The target was a helix-turn-helix domain-containing protein from Gammaproteobacteria.

Target sequence: MNVRESSLIAYDTLKTADLGRQEKQVLAGVALLIRTGQHTDGWVSRRQIAQLTGLETSTVAARTNSLIAAHRLVESEELTPCPVTGRNVHKVGLPASGGRAAA

Starting antibody Fv, with its heavy chain (HC) and light chain (LC) each numbered sequentially: VH: QVQLVQSGAEVKKPGSSVKVSCKASGGTFNDYAIGWVRQAPGQGLEWVGSVIVSSGKTNYARKFQGRVTITADKSSNIAYMELTSLRFEDTAVYYCARDLLFNKKGDVRQGAGILEVWGQGTTVTVSS VL: QSALTQPPSASGSPGQSVTISCTGTYNNSEPLDFASWYQQHAGKVPKLMIFEDVIRSSGVPDRFSGSKSGNTASLTVSGLQAEDEADYYCSSYDDKLGESVFGGGTKLTVL

A model of the two together, with the target as the first chain:
Amino acid sequence: MNVRESSLIAYDTLKTADLGRQEKQVLAGVALLIRTGQHTDGWVSRRQIAQLTGLETSTVAARTNSLIAAHRLVESEELTPCPVTGRNVHKVGLPASGGRAAA
Amino acid sequence: QVQLVQSGAEVKKPGSSVKVSCKASGGTFNDYAIGWVRQAPGQGLEWVGSVIVSSGKTNYARKFQGRVTITADKSSNIAYMELTSLRFEDTAVYYCARDLLFNKKGDVRQGAGILEVWGQGTTVTVSS
Amino acid sequence: QSALTQPPSASGSPGQSVTISCTGTYNNSEPLDFASWYQQHAGKVPKLMIFEDVIRSSGVPDRFSGSKSGNTASLTVSGLQAEDEADYYCSSYDDKLGESVFGGGTKLTVL
Repeated sequence: MNVRESSLIAYDTLKTADLGRQEKQVLAGVALLIRTGQHTDGWVSRRQIAQLTGLETSTVAARTNSLIAAHRLVESEELTPCPVTGRNVHKVGLPASGGRAAA
Repeated sequence: QVQLVQSGAEVKKPGSSVKVSCKASGGTFNDYAIGWVRQAPGQGLEWVGSVIVSSGKTNYARKFQGRVTITADKSSNIAYMELTSLRFEDTAVYYCARDLLFNKKGDVRQGAGILEVWGQGTTVTVSS
Repeated sequence: QSALTQPPSASGSPGQSVTISCTGTYNNSEPLDFASWYQQHAGKVPKLMIFEDVIRSSGVPDRFSGSKSGNTASLTVSGLQAEDEADYYCSSYDDKLGESVFGGGTKLTVL
């Protein structure tokens, strides 16, 4: 998956008025990692998000789970290596345009 | 840690040119853009332009189009900004800064405008 | 005449909160793209404080926070301290021009 246009990512971020502060930080972090090419096919690890945002790893885990439940993030089915730890993990990404859950 | 070290202060006459250098030490430019920002005495920050180091692709603010040339030398980790046809209004501190790159569709890259590491600044004074 | 409008000044007493706004002025520049905030003490180089609207740069105290609503980005400094006295600049990418732009800056005074 290619990096999304900055205007699309900004638009998605603006629809975060109903999200808590840490959820906004996590979502913005995912968007930036994708925009700067720090992803594999649109997927980023929770540890990448923690490094970028300065949030504790446990906080990032909780906020990504909330965002997945709210359909604002998707979780990968595959386990792939985290670029920070080298361990195989489920990664997260932004939902595809058009709202398909299959992504 | 990466540091950006700029060339020394310049005093120039109107109508002449100035070329400012910006060298990275403790790191590399290769996956970044180098942006240039100026600040006239008592004034705010003003973006001048940038260069994507890997491709040499530049992006200049409209105000400077035709008078500015920004280049980068990957092998030496030095970027340059040259400003020609100097005017009194070009008196300013000129900063270089390392900018993140973001990818656009079709493998096109551009500067993100997120300037994390700054040079110390180079004072250019245009005086007759 | 910046595309990003900031108030020229802001002030607060120690311990209080101050919010600095940054509003896009182009009618067809919307929504405002991700904003960054820079702090500059007199005679010093600018320092990145906030990027991507809400993310603090490394080493920035958590009393600095960013937000965005509609076409306005905001920087909030809570628990105001004397060393927070500085100029603050917002910055964003202008898709129409294809370039980064800075706001005019806000001088924050701690009373």

None of these binders was made or tested, so all structures and binding effects are predictions.

Round 1 tried LC E52Q in CDR-L2, where the glutamate lay against target A28 and L32 and formed a salt bridge with target R35. When it came to predicted binding, this replacement made things far worse. The variant could not be placed reliably on the target. Glutamine has nearly the same shape as glutamate, so the lost negative charge was the likely cause.

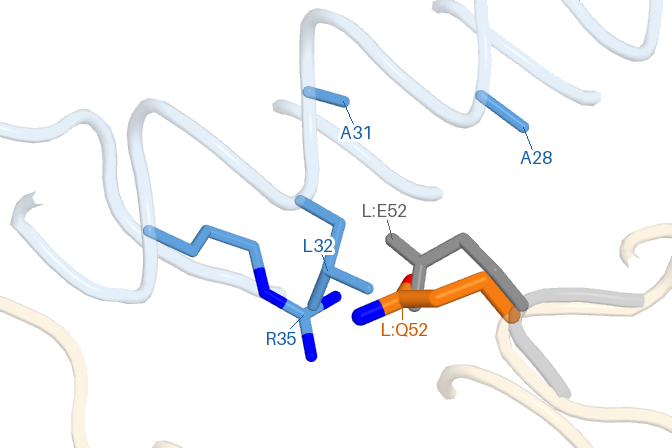
LC E52Q laid onto the earlier pose, with the old side chain gray, the new one orange, and target A28, A31, L32 and R35 blue. Throughout, dashed lines are the polar contacts of just the one model drawn; only those that persist from model to model count as bonds in the text.

Round 2 tested HC I114W, replacing a CDR-H3 isoleucine that rested on target L32. The variant was predicted to bind far less tightly than the current lead, still the starting design. Its position was uncertain, but a broad indole ring may have been too bulky for a spot where two aliphatic side chains had met.

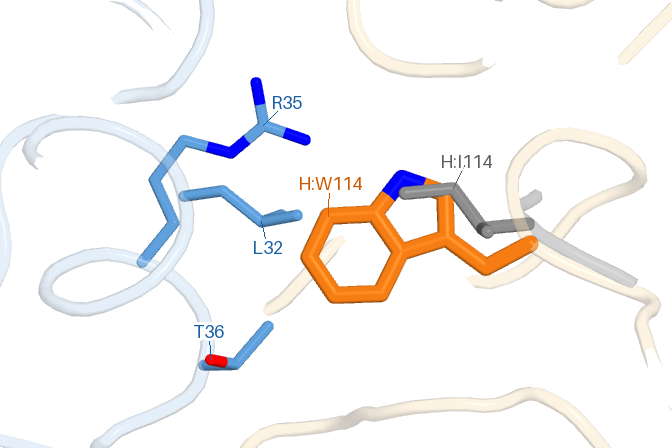
HC I114W on the earlier pose, with target L32, R35 and T36.

Round 3 brought LC F34E to CDR-L1, where the phenylalanine leaned against target R35. This amounted to a large downgrade in computed binding, with no dependable new contacts. An acid might seem a natural partner for arginine, but the flat aromatic surface was apparently worth more here than another charge.

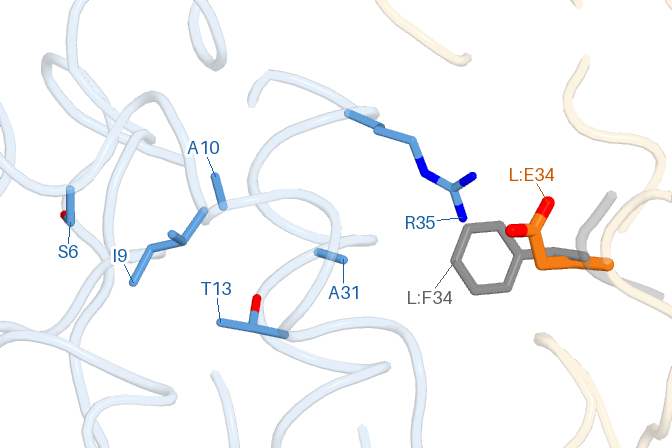
LC F34E with nearby target residues, including A31 and R35.

In round 4, LC V54L lengthened a CDR-L2 valine that touched target Q25 and hydrogen-bonded to it through the backbone. The replacement strongly disfavored predicted binding, and no clear binding geometry emerged. Leucine's extra reach may have kept the loop from sitting close to the target helix.

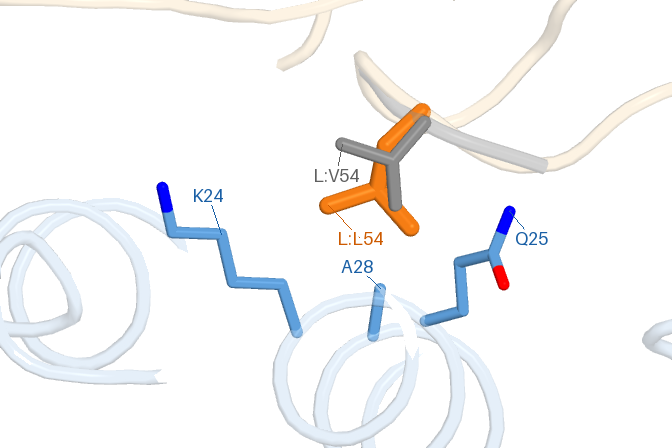
LC V54L on the earlier pose, with target K24, Q25 and A28.

Round 5 tried HC K104N at a CDR-H3 lysine with no lasting target contact. With this replacement, the modelled interaction was undermined, though less severely than in the preceding rounds. The variant's placement was unresolved, and the contacts did not explain the loss.

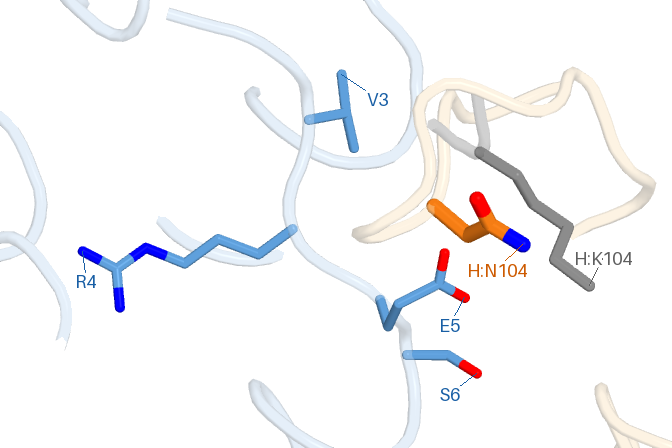
HC K104N on the earlier pose, with target V3, R4, E5 and S6.

Round 6 returned to the valine against target Q25 with LC V54I, which kept the branch near the backbone and added one carbon. Predicted binding got much worse, leaving no trustworthy picture of the complex. Together with the leucine result, this suggested there was little room to spare.

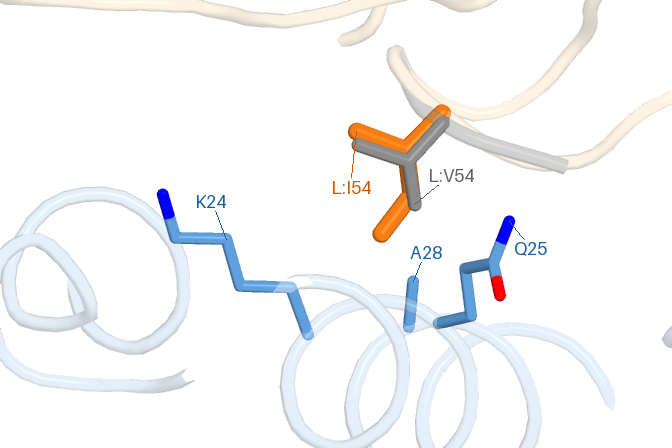
LC V54I on the earlier pose, with target K24, Q25 and A28.

In round 7, LC F51W enlarged a framework phenylalanine that sat against target L32 and L52. The complex was expected to hold together far less tightly than with the current lead. The new contacts could not be established, but the two leucines probably suited a single ring better than tryptophan's wider, partly polar pair.

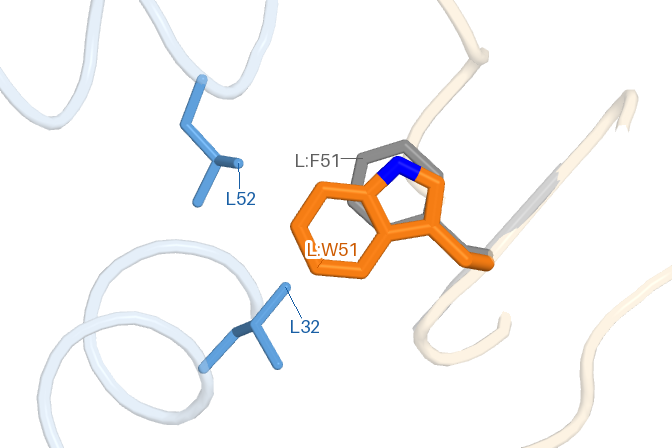
LC F51W on the earlier pose, with target L32 and L52.

Round 8 tested LC D53W at a CDR-L2 aspartate that made no consistent contact with the target. It was a steep downgrade for predicted binding, with no settled pose. No lost contact accounted for this, although the small acid may have supported the loop's shape or complemented the target's positive charges.

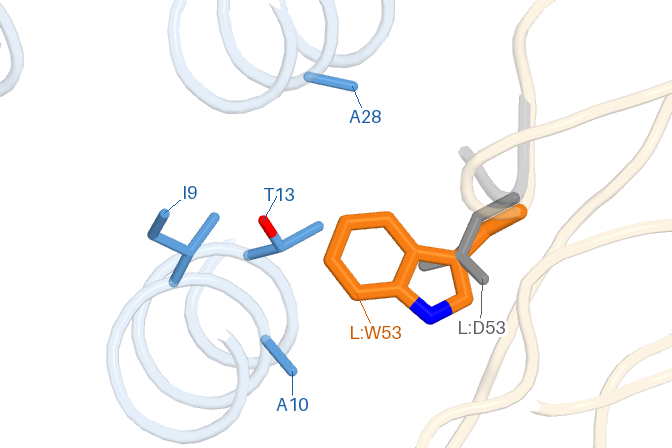
LC D53W on the earlier pose, with target I9, A10, T13 and A28.

In round 9, LC V54A trimmed the valine beside target Q25 to a methyl group. This heavily disfavored binding in the prediction, and the variant's orientation remained uncertain. Alanine presumably gave up useful packing. With both larger and smaller side chains losing, the position appeared closely fitted to valine.

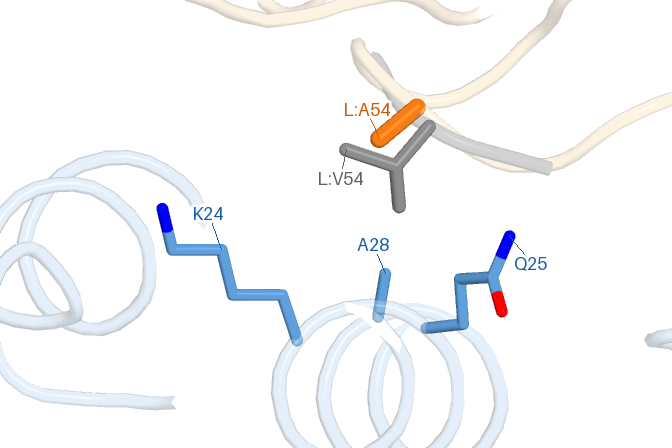
LC V54A on the earlier pose, with target K24, Q25 and A28.

Round 10 tried HC F102W, where the CDR-H3 phenylalanine covered target R35 and T36 at the end of a helix. The computed interaction was badly undermined as a result. No reliable arrangement was found, perhaps because the loop could not accommodate a larger ring there.

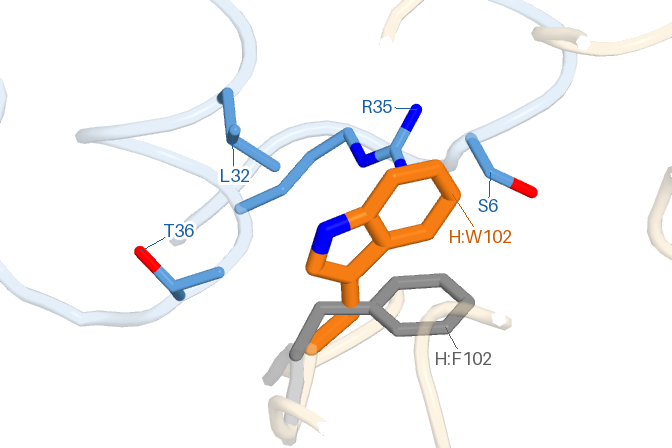
HC F102W on the earlier pose, with target S6, L32, R35 and T36.

Round 11 moved next door with HC L101I, replacing a leucine that only grazed target R35 and T36. Here, predicted binding got far better, and the variant became the current lead. The isoleucine still only brushed those residues, but LC D33 gained a salt bridge with target R35. The benefit therefore looked indirect: branching closer to the backbone may have steadied CDR-H3 and helped the neighboring LC loop engage.

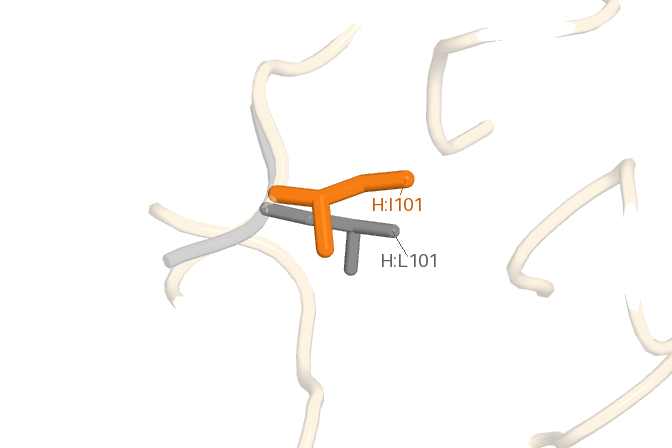
HC L101I, with no target residue close enough to be drawn.

Round 12 added LC E52F to that lead, replacing the glutamate that touched target A28 and L32 and paired with target R35. The variant was predicted to bind much less tightly than the current lead and had no well-defined pose. A ring could in principle suit the two hydrophobic residues, but like glutamine it could not form the salt bridge, which again pointed to charge.

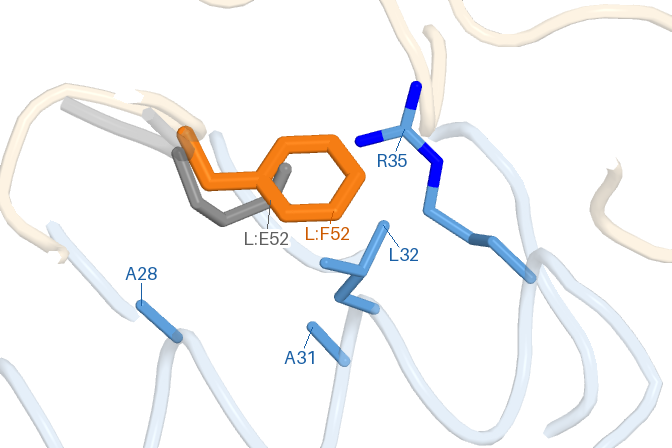
LC E52F on the earlier pose, with target A28, A31, L32 and R35.

In round 13, LC D53R reversed the charge of the adjacent aspartate, which still had no regular target partner. This was a major downgrade to expected binding, and the new contacts were unclear. Arginine and tryptophan both added bulk and removed an acid, so either change could have been responsible.

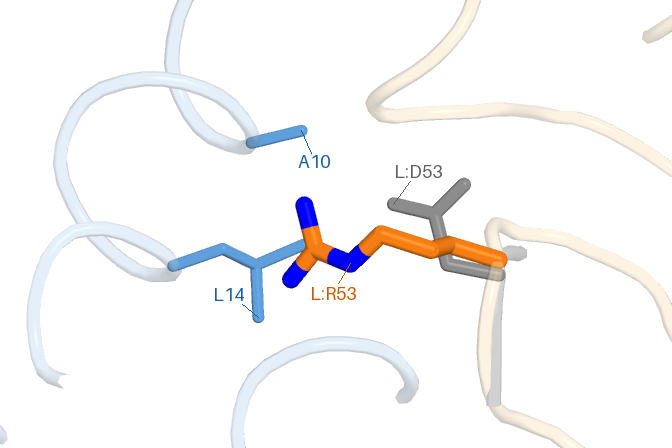
LC D53R on the earlier pose, with target A10 and L14.

Round 14 tried HC K104G, removing the lysine side chain that had no steady hold on the target. The modelled interaction was reinforced, and the replacement joined HC L101I in the current lead.

The glycine made no stable contact either, but the binder shifted. HC I101 now packed against target L32 and T36, and the backbone of HC A112 hydrogen-bonded to target R35. In exchange, HC L100 left target T36, and HC F102 lost its packing against target R35 and T36. Since asparagine had also removed the charge and fared worse, albeit in the starting design, glycine's backbone freedom was the likelier explanation.

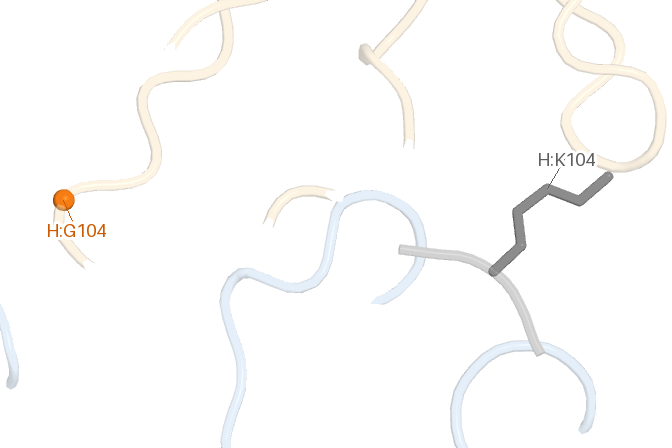
HC K104G, with the old binder laid onto the new pose and no target residue near enough to be drawn.

Round 15 tested HC F102P. In the shifted pose, this phenylalanine hydrogen-bonded to target Q38 through its backbone. The replacement favored predicted binding and was carried into the current lead.

Proline kept that hydrogen bond. HC I101 also reached target L52, HC G104 formed a backbone-to-backbone hydrogen bond with target T36, and LC Y93 in CDR-L3 settled against target R35. Where tryptophan had enlarged a ring that was still in use, proline replaced one that had lost its packing role, and it may have fixed the loop in its new shape.

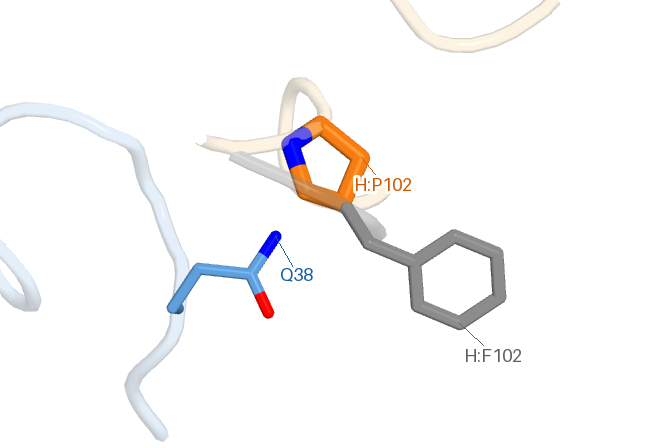
HC F102P with target Q38.

The best design overall was HC L101I/F102P/K104G with an unchanged LC, and it was predicted to bind far better than the start.

Final sequence: VH: QVQLVQSGAEVKKPGSSVKVSCKASGGTFNDYAIGWVRQAPGQGLEWVGSVIVSSGKTNYARKFQGRVTITADKSSNIAYMELTSLRFEDTAVYYCARDLIPNGKGDVRQGAGILEVWGQGTTVTVSS VL: QSALTQPPSASGSPGQSVTISCTGTYNNSEPLDFASWYQQHAGKVPKLMIFEDVIRSSGVPDRFSGSKSGNTASLTVSGLQAEDEADYYCSSYDDKLGESVFGGGTKLTVL

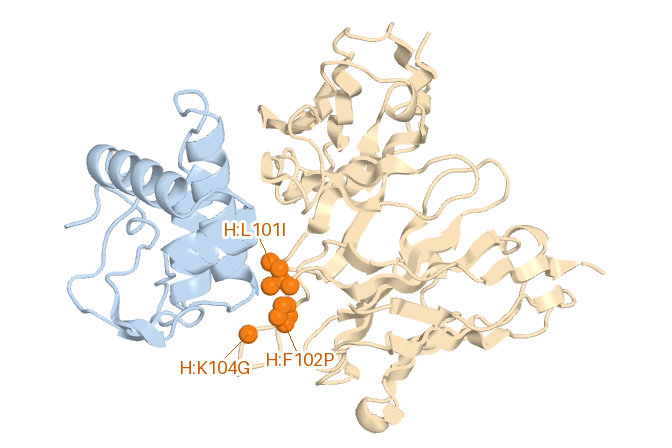
The whole final complex, with the target pale blue, the binder pale orange and the side chains that differ from the start as orange spheres.

The predictions favored a binder that surrounded two target residues, L32 and R35. Target L32 took hydrophobic partners in HC I101, HC I114 and LC F51, with HC I101 and LC F51 also covering target L52. Target R35 took an acid at LC 52, aromatic rings at LC 34 and LC 93, and a backbone hydrogen bond from HC A112. Further along the helix, valine was preferred at LC 54 against target Q25, with LC I55 packing alongside it.

In CDR-H3, the predictions rewarded residues that shape the backbone: isoleucine at HC 101, glycine at HC 104 and, with those in place, proline at HC 102, giving hydrogen bonds to target T36 and Q38. They argued against forcing tryptophan into existing contacts, resizing LC V54, trading the LC F34 ring for an acid, or giving up the acids at LC 52 and LC 53.